The target is a STAS domain-containing protein from Actinocrinis, whose sequence here may be one domain of the whole.

Target sequence: MSGSTRKDTLVLTTTNEPPGLSVSGVLDIPDVDAFSLALHEAATRVEGNVSVDLSGLRAACAEGLLAMVNAARRLASEDRQLIARSLSTPQRQLLKLAGWDRAPGLVVAE

Starting binder sequence: NSNEEIKVLNKLKIKDENGDDLYIYLEEVFDKDTGKISYYVDIYDEDGDLEWFVSLNKKSSDEFYEKIEEAQKEEEKKEKQ

Backbone model:
Amino acid sequence: MSGSTRKDTLVLTTTNEPPGLSVSGVLDIPDVDAFSLALHEAATRVEGNVSVDLSGLRAACAEGLLAMVNAARRLASEDRQLIARSLSTPQRQLLKLAGWDRAPGLVVAE
Amino acid sequence: NSNEEIKVLNKLKIKDENGDDLYIYLEEVFDKDTGKISYYVDIYDEDGDLEWFVSLNKKSSDEFYEKIEEAQKEEEKKEKQ
Repeated sequence: MSGSTRKDTLVLTTTNEPPGLSVSGVLDIPDVDAFSLALHEAATRVEGNVSVDLSGLRAACAEGLLAMVNAARRLASEDRQLIARSLSTPQRQLLKLAGWDRAPGLVVAE
Repeated sequence: NSNEEIKVLNKLKIKDENGDDLYIYLEEVFDKDTGKISYYVDIYDEDGDLEWFVSLNKKSSDEFYEKIEEAQKEEEKKEKQ
């Protein structure tokens, strides 16, 4: 049931401890290219794993979540991981339904 | 919203890691003002509160439809065993 407005501003913040990205707001289709770029930049800024803090993510599009999954796959080819942090239980169950929780390089942290 | 028509394309009830019920709905939303069709997968808790939603394009909606069908079949299989 979705009778309300589902638009909000996406805010992407570079993090350093752990290195990666913090995501807040709504990740909608127009934001996917910016999100993909931010993930790539985070991955090139460091040599190790990339942490993505999702505690502020209130809504997403499938394309945006897949951008994160694809970033994890690319990191896996370099023996690195994308660590998706602070997902709620419903969010983790949705990734499991989609089969994305098992993607190469993706670690879903509680 | 009286300017939207919502059709539930598929649904699923699952248990979370704590044993609580979660309800997943795949929805088609028609905006009467613009004529646009949007797709969403929504997750509600057992109290009926919306916990999360993900917007989908048509391709992703079709893929989630199939994922929900697969999950329904797995749940049915468990109950019969």

The structures and binding effects described here are all computed predictions; none has been measured.

The first design pairs Glu4Trp, in the binder's strand 1, with Ala71Thr, in its helix 1. Together they make predicted binding no different, and the current lead stays as it is. Glu4 only grazes the target's Ser2 and Gly3, and Trp4 finds no steady partner; residue 71 brushes the target's Leu97 before and after. Binder Trp52 also loses a hydrogen bond to the backbone of the target's Arg58. Both sites touch the target so lightly that there is probably little to lose.

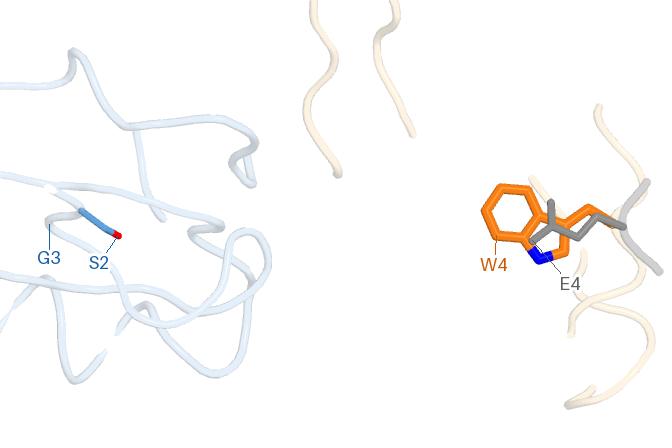
Close-up of Glu4Trp, with the old side chain in gray, the new one in orange and the target's Ser2 and Gly3 in blue. Dashes in these pictures mark polar contacts in a single prediction; the description keeps to bonds found in a majority of the models.

Engineered into the current lead, the mutations Ile6Met (strand 1), Glu17Asp (a loop) and Ile24Val (strand 2) are predicted to loosen binding to the target, so none is kept. Ile6 rests against the target's Ser2, and Met6 has no steady contact. Asp17 keeps the salt bridge with the target's Arg92. Ile24 packs against the target's Leu97, which the shorter Val24 hardly reaches. Elsewhere, Trp52 drops its contacts with the target's Leu65 and Leu94. Lost hydrophobic contact is a likely reason, but the three mutations cannot be separated.

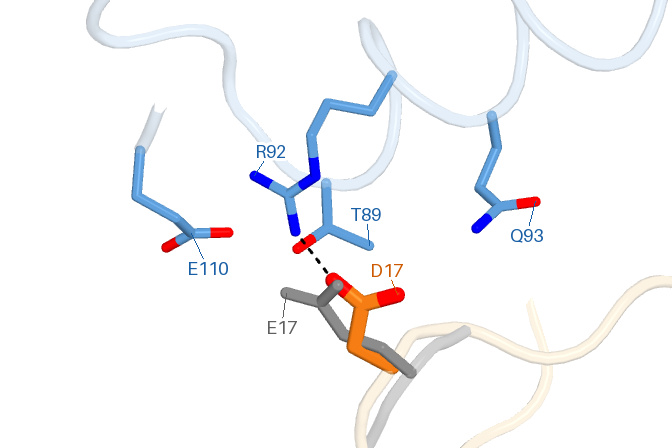
Close-up of Glu17Asp, with the target's Thr89, Arg92, Gln93 and Glu110.

Quick pass on Ile14His (strand 1), Phe64Leu and Lys67Met (both helix 1): the set seems to hurt binding badly, by prediction, and is dropped. In the lead, Ile14 packs against the target's Gln93, Phe64 sits among Leu94, Leu97, Ala98 and Trp100, and Lys67 lies along Leu97. The modelled complex with the new residues is too uncertain for their contacts to be read. Leucine is smaller than phenylalanine and not aromatic, which may leave that greasy patch poorly filled, though the share of each mutation is unknown.

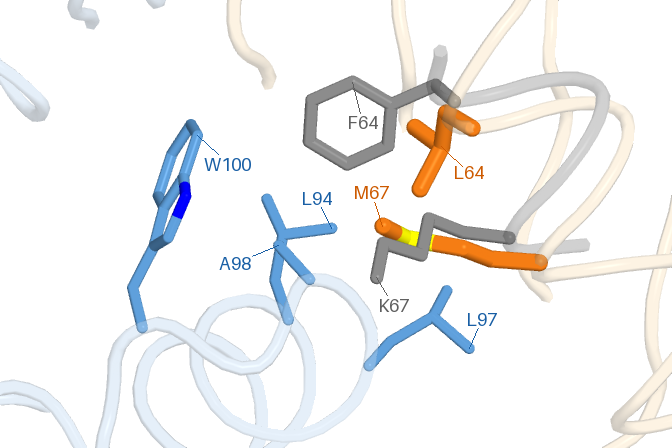
Close-up of Phe64Leu and Lys67Met, with the target's Leu94, Leu97, Ala98 and Trp100.

Glu27Ser, in strand 2, and Ile68Tyr, in helix 1, make binding weaker in the prediction, and the current lead stands. Residue 27 has no steady contact with either side chain. Tyr68 gains a firmer hold on the target's Leu97 than Ile68 has. The one visible change is therefore a gain, and the contacts do not explain the loss.

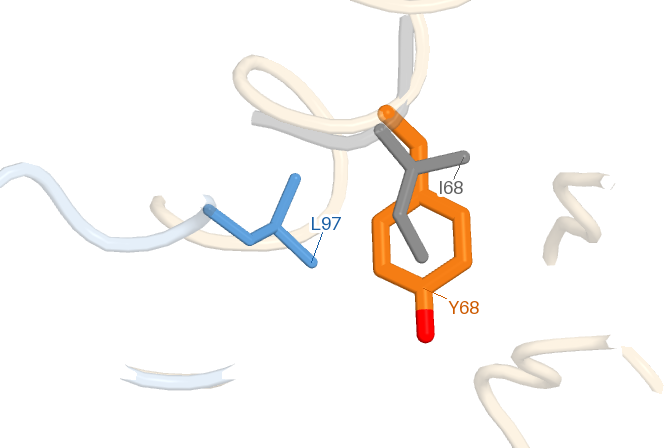
Close-up of Ile68Tyr, with the target's Leu97.

Engineered into the current lead, Val29Asn (strand 2) and Leu56Asn (strand 4) are predicted to loosen binding severely, and both are discarded. Residue 29 has no steady contact before or after. Leu56 packs against the target's Ala62, while Asn56 merely skims the target's Ile29, and the whole binder shifts on the surface. Glu17 swaps its salt bridge from the target's Arg92 to Lys96, and Ile14 and Val41 lose their contacts with Gln93 and Leu94. A polar amide is probably a poor substitute for leucine beside Ala62, although Val29Asn may contribute.

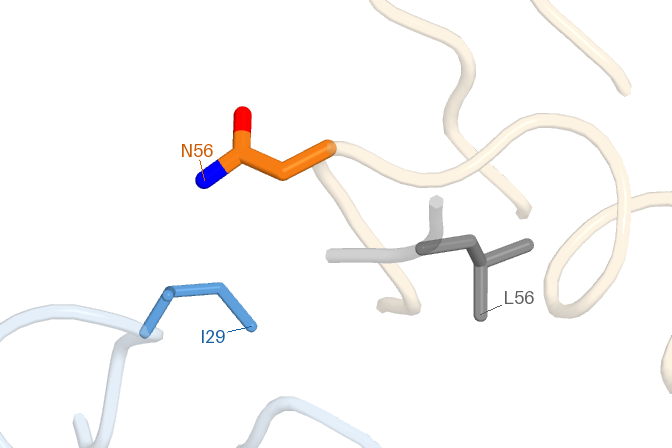
Close-up of Leu56Asn, with the old binder laid onto the new pose and the target's Ile29 shown.

Quick pass on Glu27Phe, a single mutation in strand 2: it seems to hurt binding, according to the model, and is not carried forward. Neither side chain has a steady contact of its own. The losses lie elsewhere: Ile43 leaves the target's Leu94, Val54 leaves Ala60, and Trp52 gives up its hydrogen bond to the backbone of Arg58. Removing a negative charge near the target's Arg6 may also count against it, but the contacts leave the cause open.

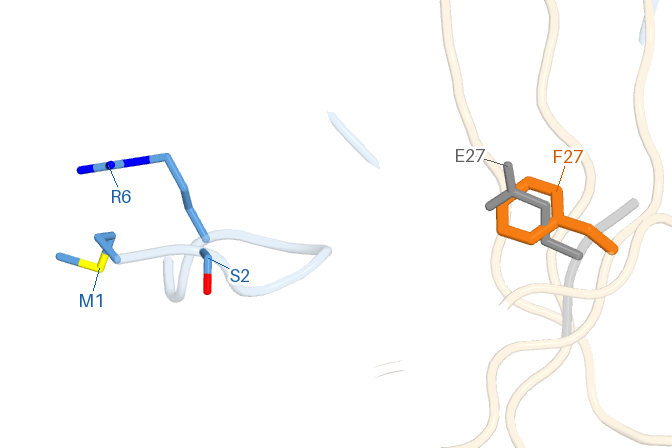
Close-up of Glu27Phe, with the target's Met1, Ser2 and Arg6.

Glu17His, in the loop after strand 1, and Tyr40Phe, in strand 3, make binding weaker by prediction, so the lead is unchanged. Glu17 forms a salt bridge with the target's Arg92, and His17 has no steady contact. Tyr40 touches the target's Arg6 only lightly, and Phe40 not steadily at all. Phe64 also lets go of Trp100. Losing the negative charge opposite Arg92 is a plausible cause, though Tyr40Phe is not ruled out.

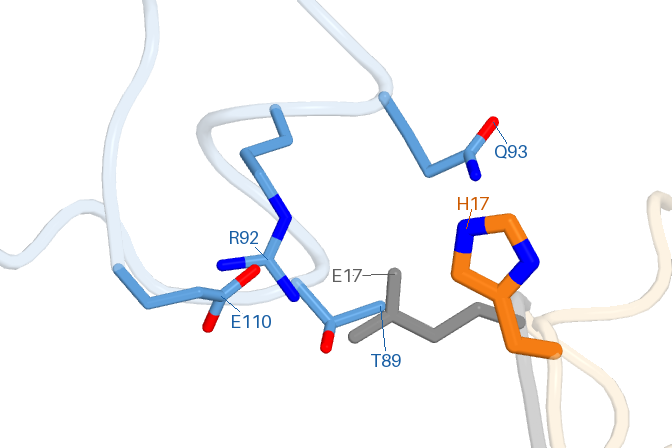
Close-up of Glu17His, with the target's Thr89, Arg92, Gln93 and Glu110.

Engineered into the current lead, the Asn57Asp mutation, in the loop after strand 4, is predicted to loosen binding to the target, and Asn57 is retained. Asn57 packs against the target's Glu63 and hydrogen-bonds to it. Asp57 instead places a negative charge close to that glutamate. Glu4 gains a hydrogen bond to the backbone of the target's Gly3, but this does not compensate. Repulsion between like charges is the likely reason.

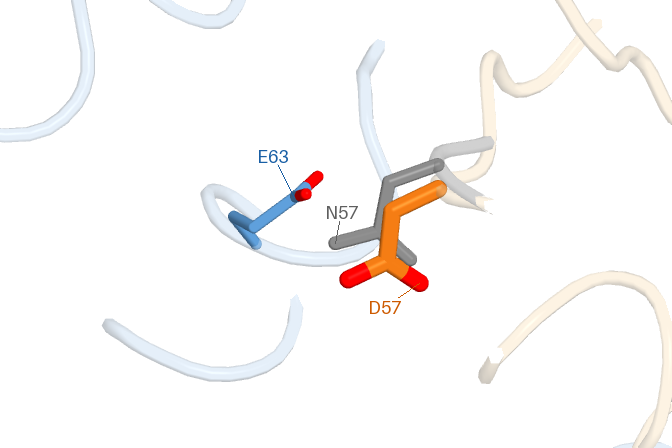
Close-up of Asn57Asp, with the target's Glu63.

Quick pass on Ile68Leu and Ala71Lys, both in helix 1: the pair seems to hurt binding strongly, as modelled, and is rejected. Ile68 and Ala71 each brush the target's Leu97, and both replacements pack against it more fully. Meanwhile Val41 loses Leu94 and Phe64 loses Trp100. The closer contacts with Leu97 may come at the expense of these other hydrophobic ones, but the two mutations are not tested apart.

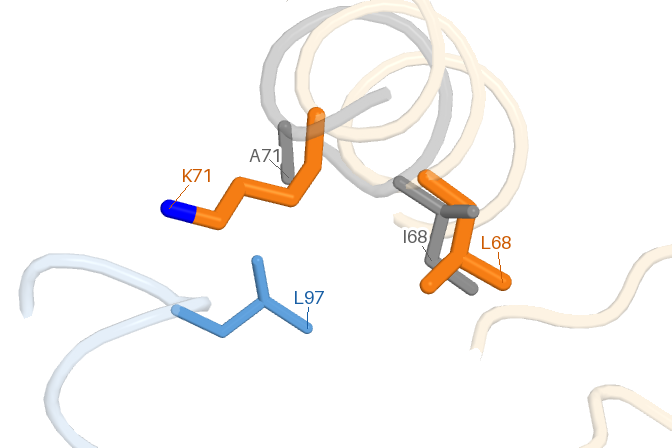
Close-up of Ile68Leu and Ala71Lys, with the target's Leu97.

Glu51Gln, in strand 4, and Ser60Tyr, in helix 1, make binding stronger in the prediction, and the design carrying both becomes the current lead. Residue 51 packs against the target's Pro90 before and after. Ser60 only grazes Ala62, whereas Tyr60 covers the target's Ala62, Glu63 and Leu66. Tyr40 also gains a hydrogen bond to Arg6, while Trp52 loses Leu65 and its bond to the backbone of Arg58. The larger aromatic surface of Tyr60 probably helps, though Glu51Gln could share the credit.

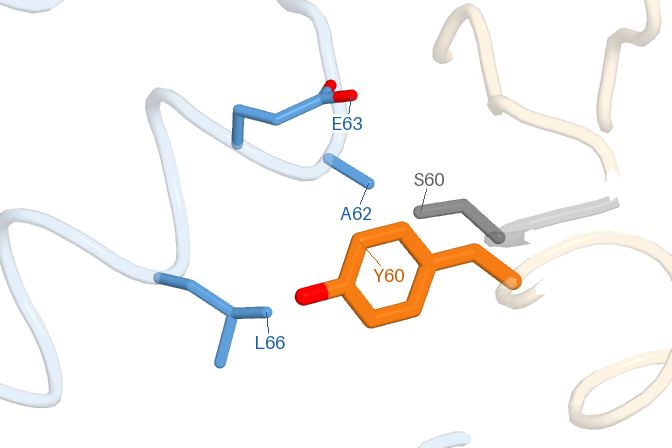
Close-up of Ser60Tyr, with the target's Ala62, Glu63 and Leu66.

Engineered into the current lead, the Trp52Phe mutation, alone in strand 4, is predicted to tighten binding to the target, and Phe52 is carried forward. Trp52 packs against the target's Leu57, Ala60, Pro90 and Gln91. Phe52 keeps Leu57 and Gln91, gives up Ala60 and Pro90, and adds Arg58, Ala59 and Leu94. Next to it, the backbone of Phe53 now hydrogen-bonds with that of Ala60. The smaller aromatic ring may simply fit this crowded site better.

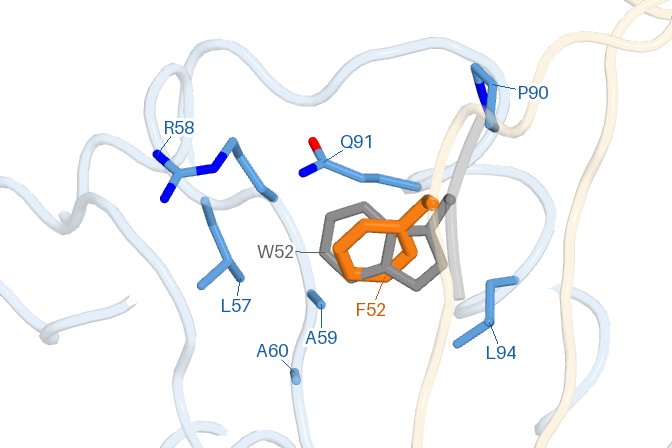
Close-up of Trp52Phe, with the target's Leu57, Arg58, Ala59, Ala60, Pro90, Gln91 and Leu94.

Quick pass on Ser55Thr, in strand 4: it seems binding-neutral by prediction, and Ser55 stays. Both residues keep the backbone hydrogen bonds with the target's Ala60 and Ala62. Thr55 also packs against Cys61, and Glu17 gains a hydrogen bond to Thr89. The backbone probably does most of the work at this position, so a slightly larger side chain changes little.

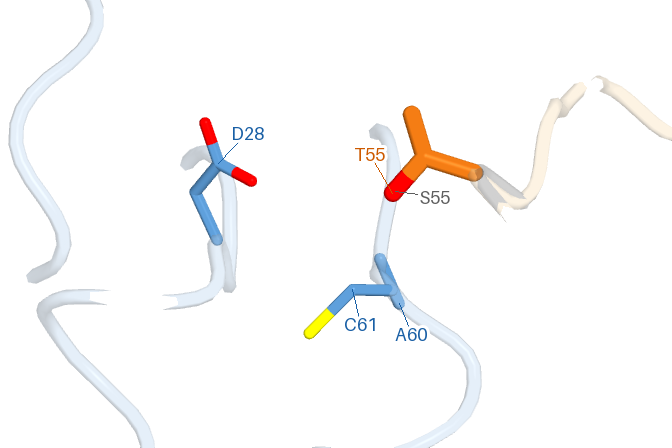
Close-up of Ser55Thr, with the target's Asp28, Ala60 and Cys61.

Leu22Glu, in strand 2, and Phe52Gly, in strand 4, make binding far weaker in the model, and neither is adopted. Leu22 packs against the target's Pro90 and Gln93; Glu22 keeps only a hydrogen bond to Gln93. Phe52 touches five target residues, and Gly52 barely meets Pro90. The binder shifts, and Ile24 comes away from Leu97. Glycine has no side chain to fill the space, which probably accounts for part of the damage, with Leu22Glu as a possible partner in it.

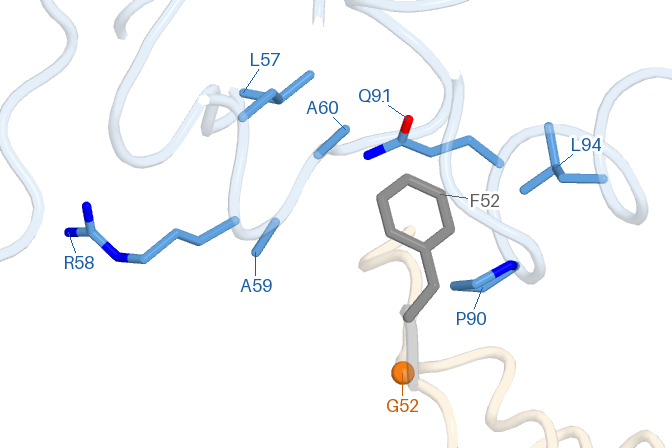
Close-up of Phe52Gly, with the target's Leu57, Arg58, Ala59, Ala60, Pro90, Gln91 and Leu94.

Engineered into the current lead, Glu17Pro (loop), Phe52Met (strand 4) and Phe64Leu (helix 1) are predicted to loosen binding drastically, and the lead is kept. Pro17 trades the salt bridge with the target's Arg92 for packing against Gln93, Lys96 and Leu97. Met52 holds only Leu65 and Leu94. Leu64 has no steady contact where Phe64 packs against Leu97, Ala98 and Trp100. The binder moves, and new salt bridges from Glu27 and Asp42 to Arg6 do not rescue it. Two aromatic rings are lost at once, a probable cause, but no single mutation can be blamed.

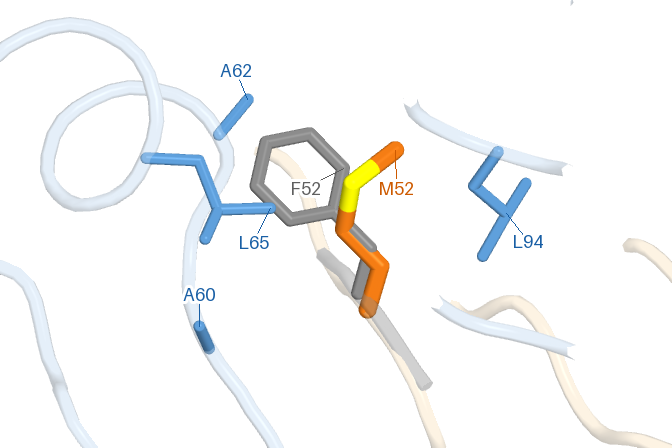
Close-up of Phe52Met, with the old binder laid onto the new pose and the target's Ala60, Ala62, Leu65 and Leu94 shown.

Quick pass on Asp16Glu (loop), Phe53Trp and Leu56Met (both strand 4): the trio seems to help binding, by prediction, and all three enter the current lead. Glu16 still packs against the target's Thr89 and adds a hydrogen bond to Gln93. Trp53 keeps Ala59 and the backbone pairing with Ala60, and extends to Arg6 and Val26. Residue 56 grazes Ala62 either way. Glu4 now packs against Ser2 and hydrogen-bonds to the backbone of Gly3. The larger ring at 53 and the longer acid at 16 are both plausible contributors, not separated here.

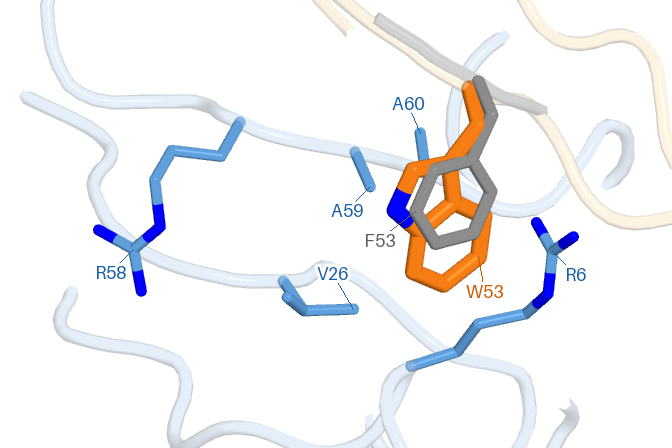
Close-up of Phe53Trp, with the target's Arg6, Val26, Arg58, Ala59 and Ala60.

Lys80Ala, near the end of helix 1, makes binding no different in the prediction, and Lys80 remains. Neither side chain has a steady contact with the target, which probably explains the indifference.

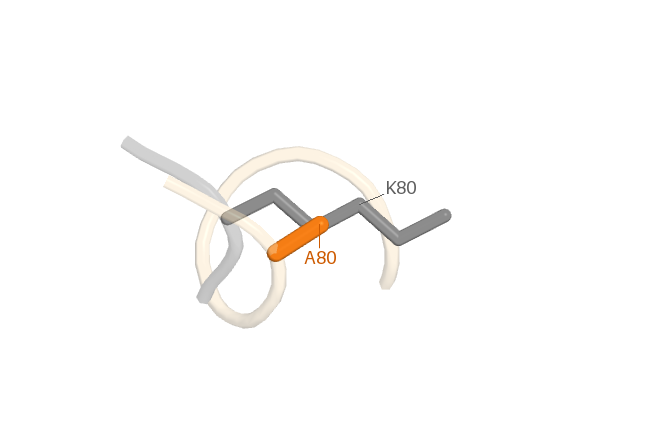
Close-up of Lys80Ala, where no target residue is close enough to be drawn.

The overall best is therefore the design that carries Asp16Glu, Glu51Gln, Trp52Phe, Phe53Trp, Leu56Met and Ser60Tyr, and it is predicted to bind far more strongly than the starting binder.

Final binder sequence: NSNEEIKVLNKLKIKEENGDDLYIYLEEVFDKDTGKISYYVDIYDEDGDLQFWVSMNKKYSDEFYEKIEEAQKEEEKKEKQ

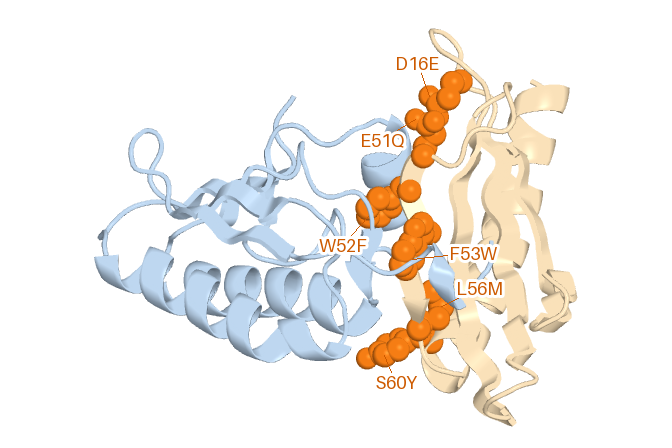
The whole final complex, with the target in pale blue, the binder in pale orange and the side chains that differ from the start as orange spheres.

For this target, the predictions favor a binder strand that pairs with the target's strand around Ala60 and Ala62 through the backbone of residues 53 and 55, where the side chain of 55 can be small. Beside it, position 52 wants an aromatic ring: phenylalanine improves on tryptophan on its own, while glycine and methionine appear only in combinations that fail. Tryptophan at 53 and tyrosine at 60 come with gains, each alongside other mutations. On the helix, Phe64 suits the greasy patch of Leu94, Leu97, Ala98 and Trp100, and both sets containing Phe64Leu do much worse. Ile14, Leu22, Ile24 and Ile43 supply further hydrophobic contact, and polar replacements at 14 and 22 occur only in failing sets.

Charge needs matching. In the final model Glu27 and Asp42 form salt bridges with the target's Arg6, and both replacements of Glu27 weaken binding, one of them on its own. An acid at 17 can pair with Arg92 in the earlier leads, though that contact is not among those of the final model. Near Glu63, a neutral Asn57 is preferred to an added negative charge. More contact with Leu97 from positions 68 and 71 is no safe route to improvement, and residue 80 lies too far away to matter much.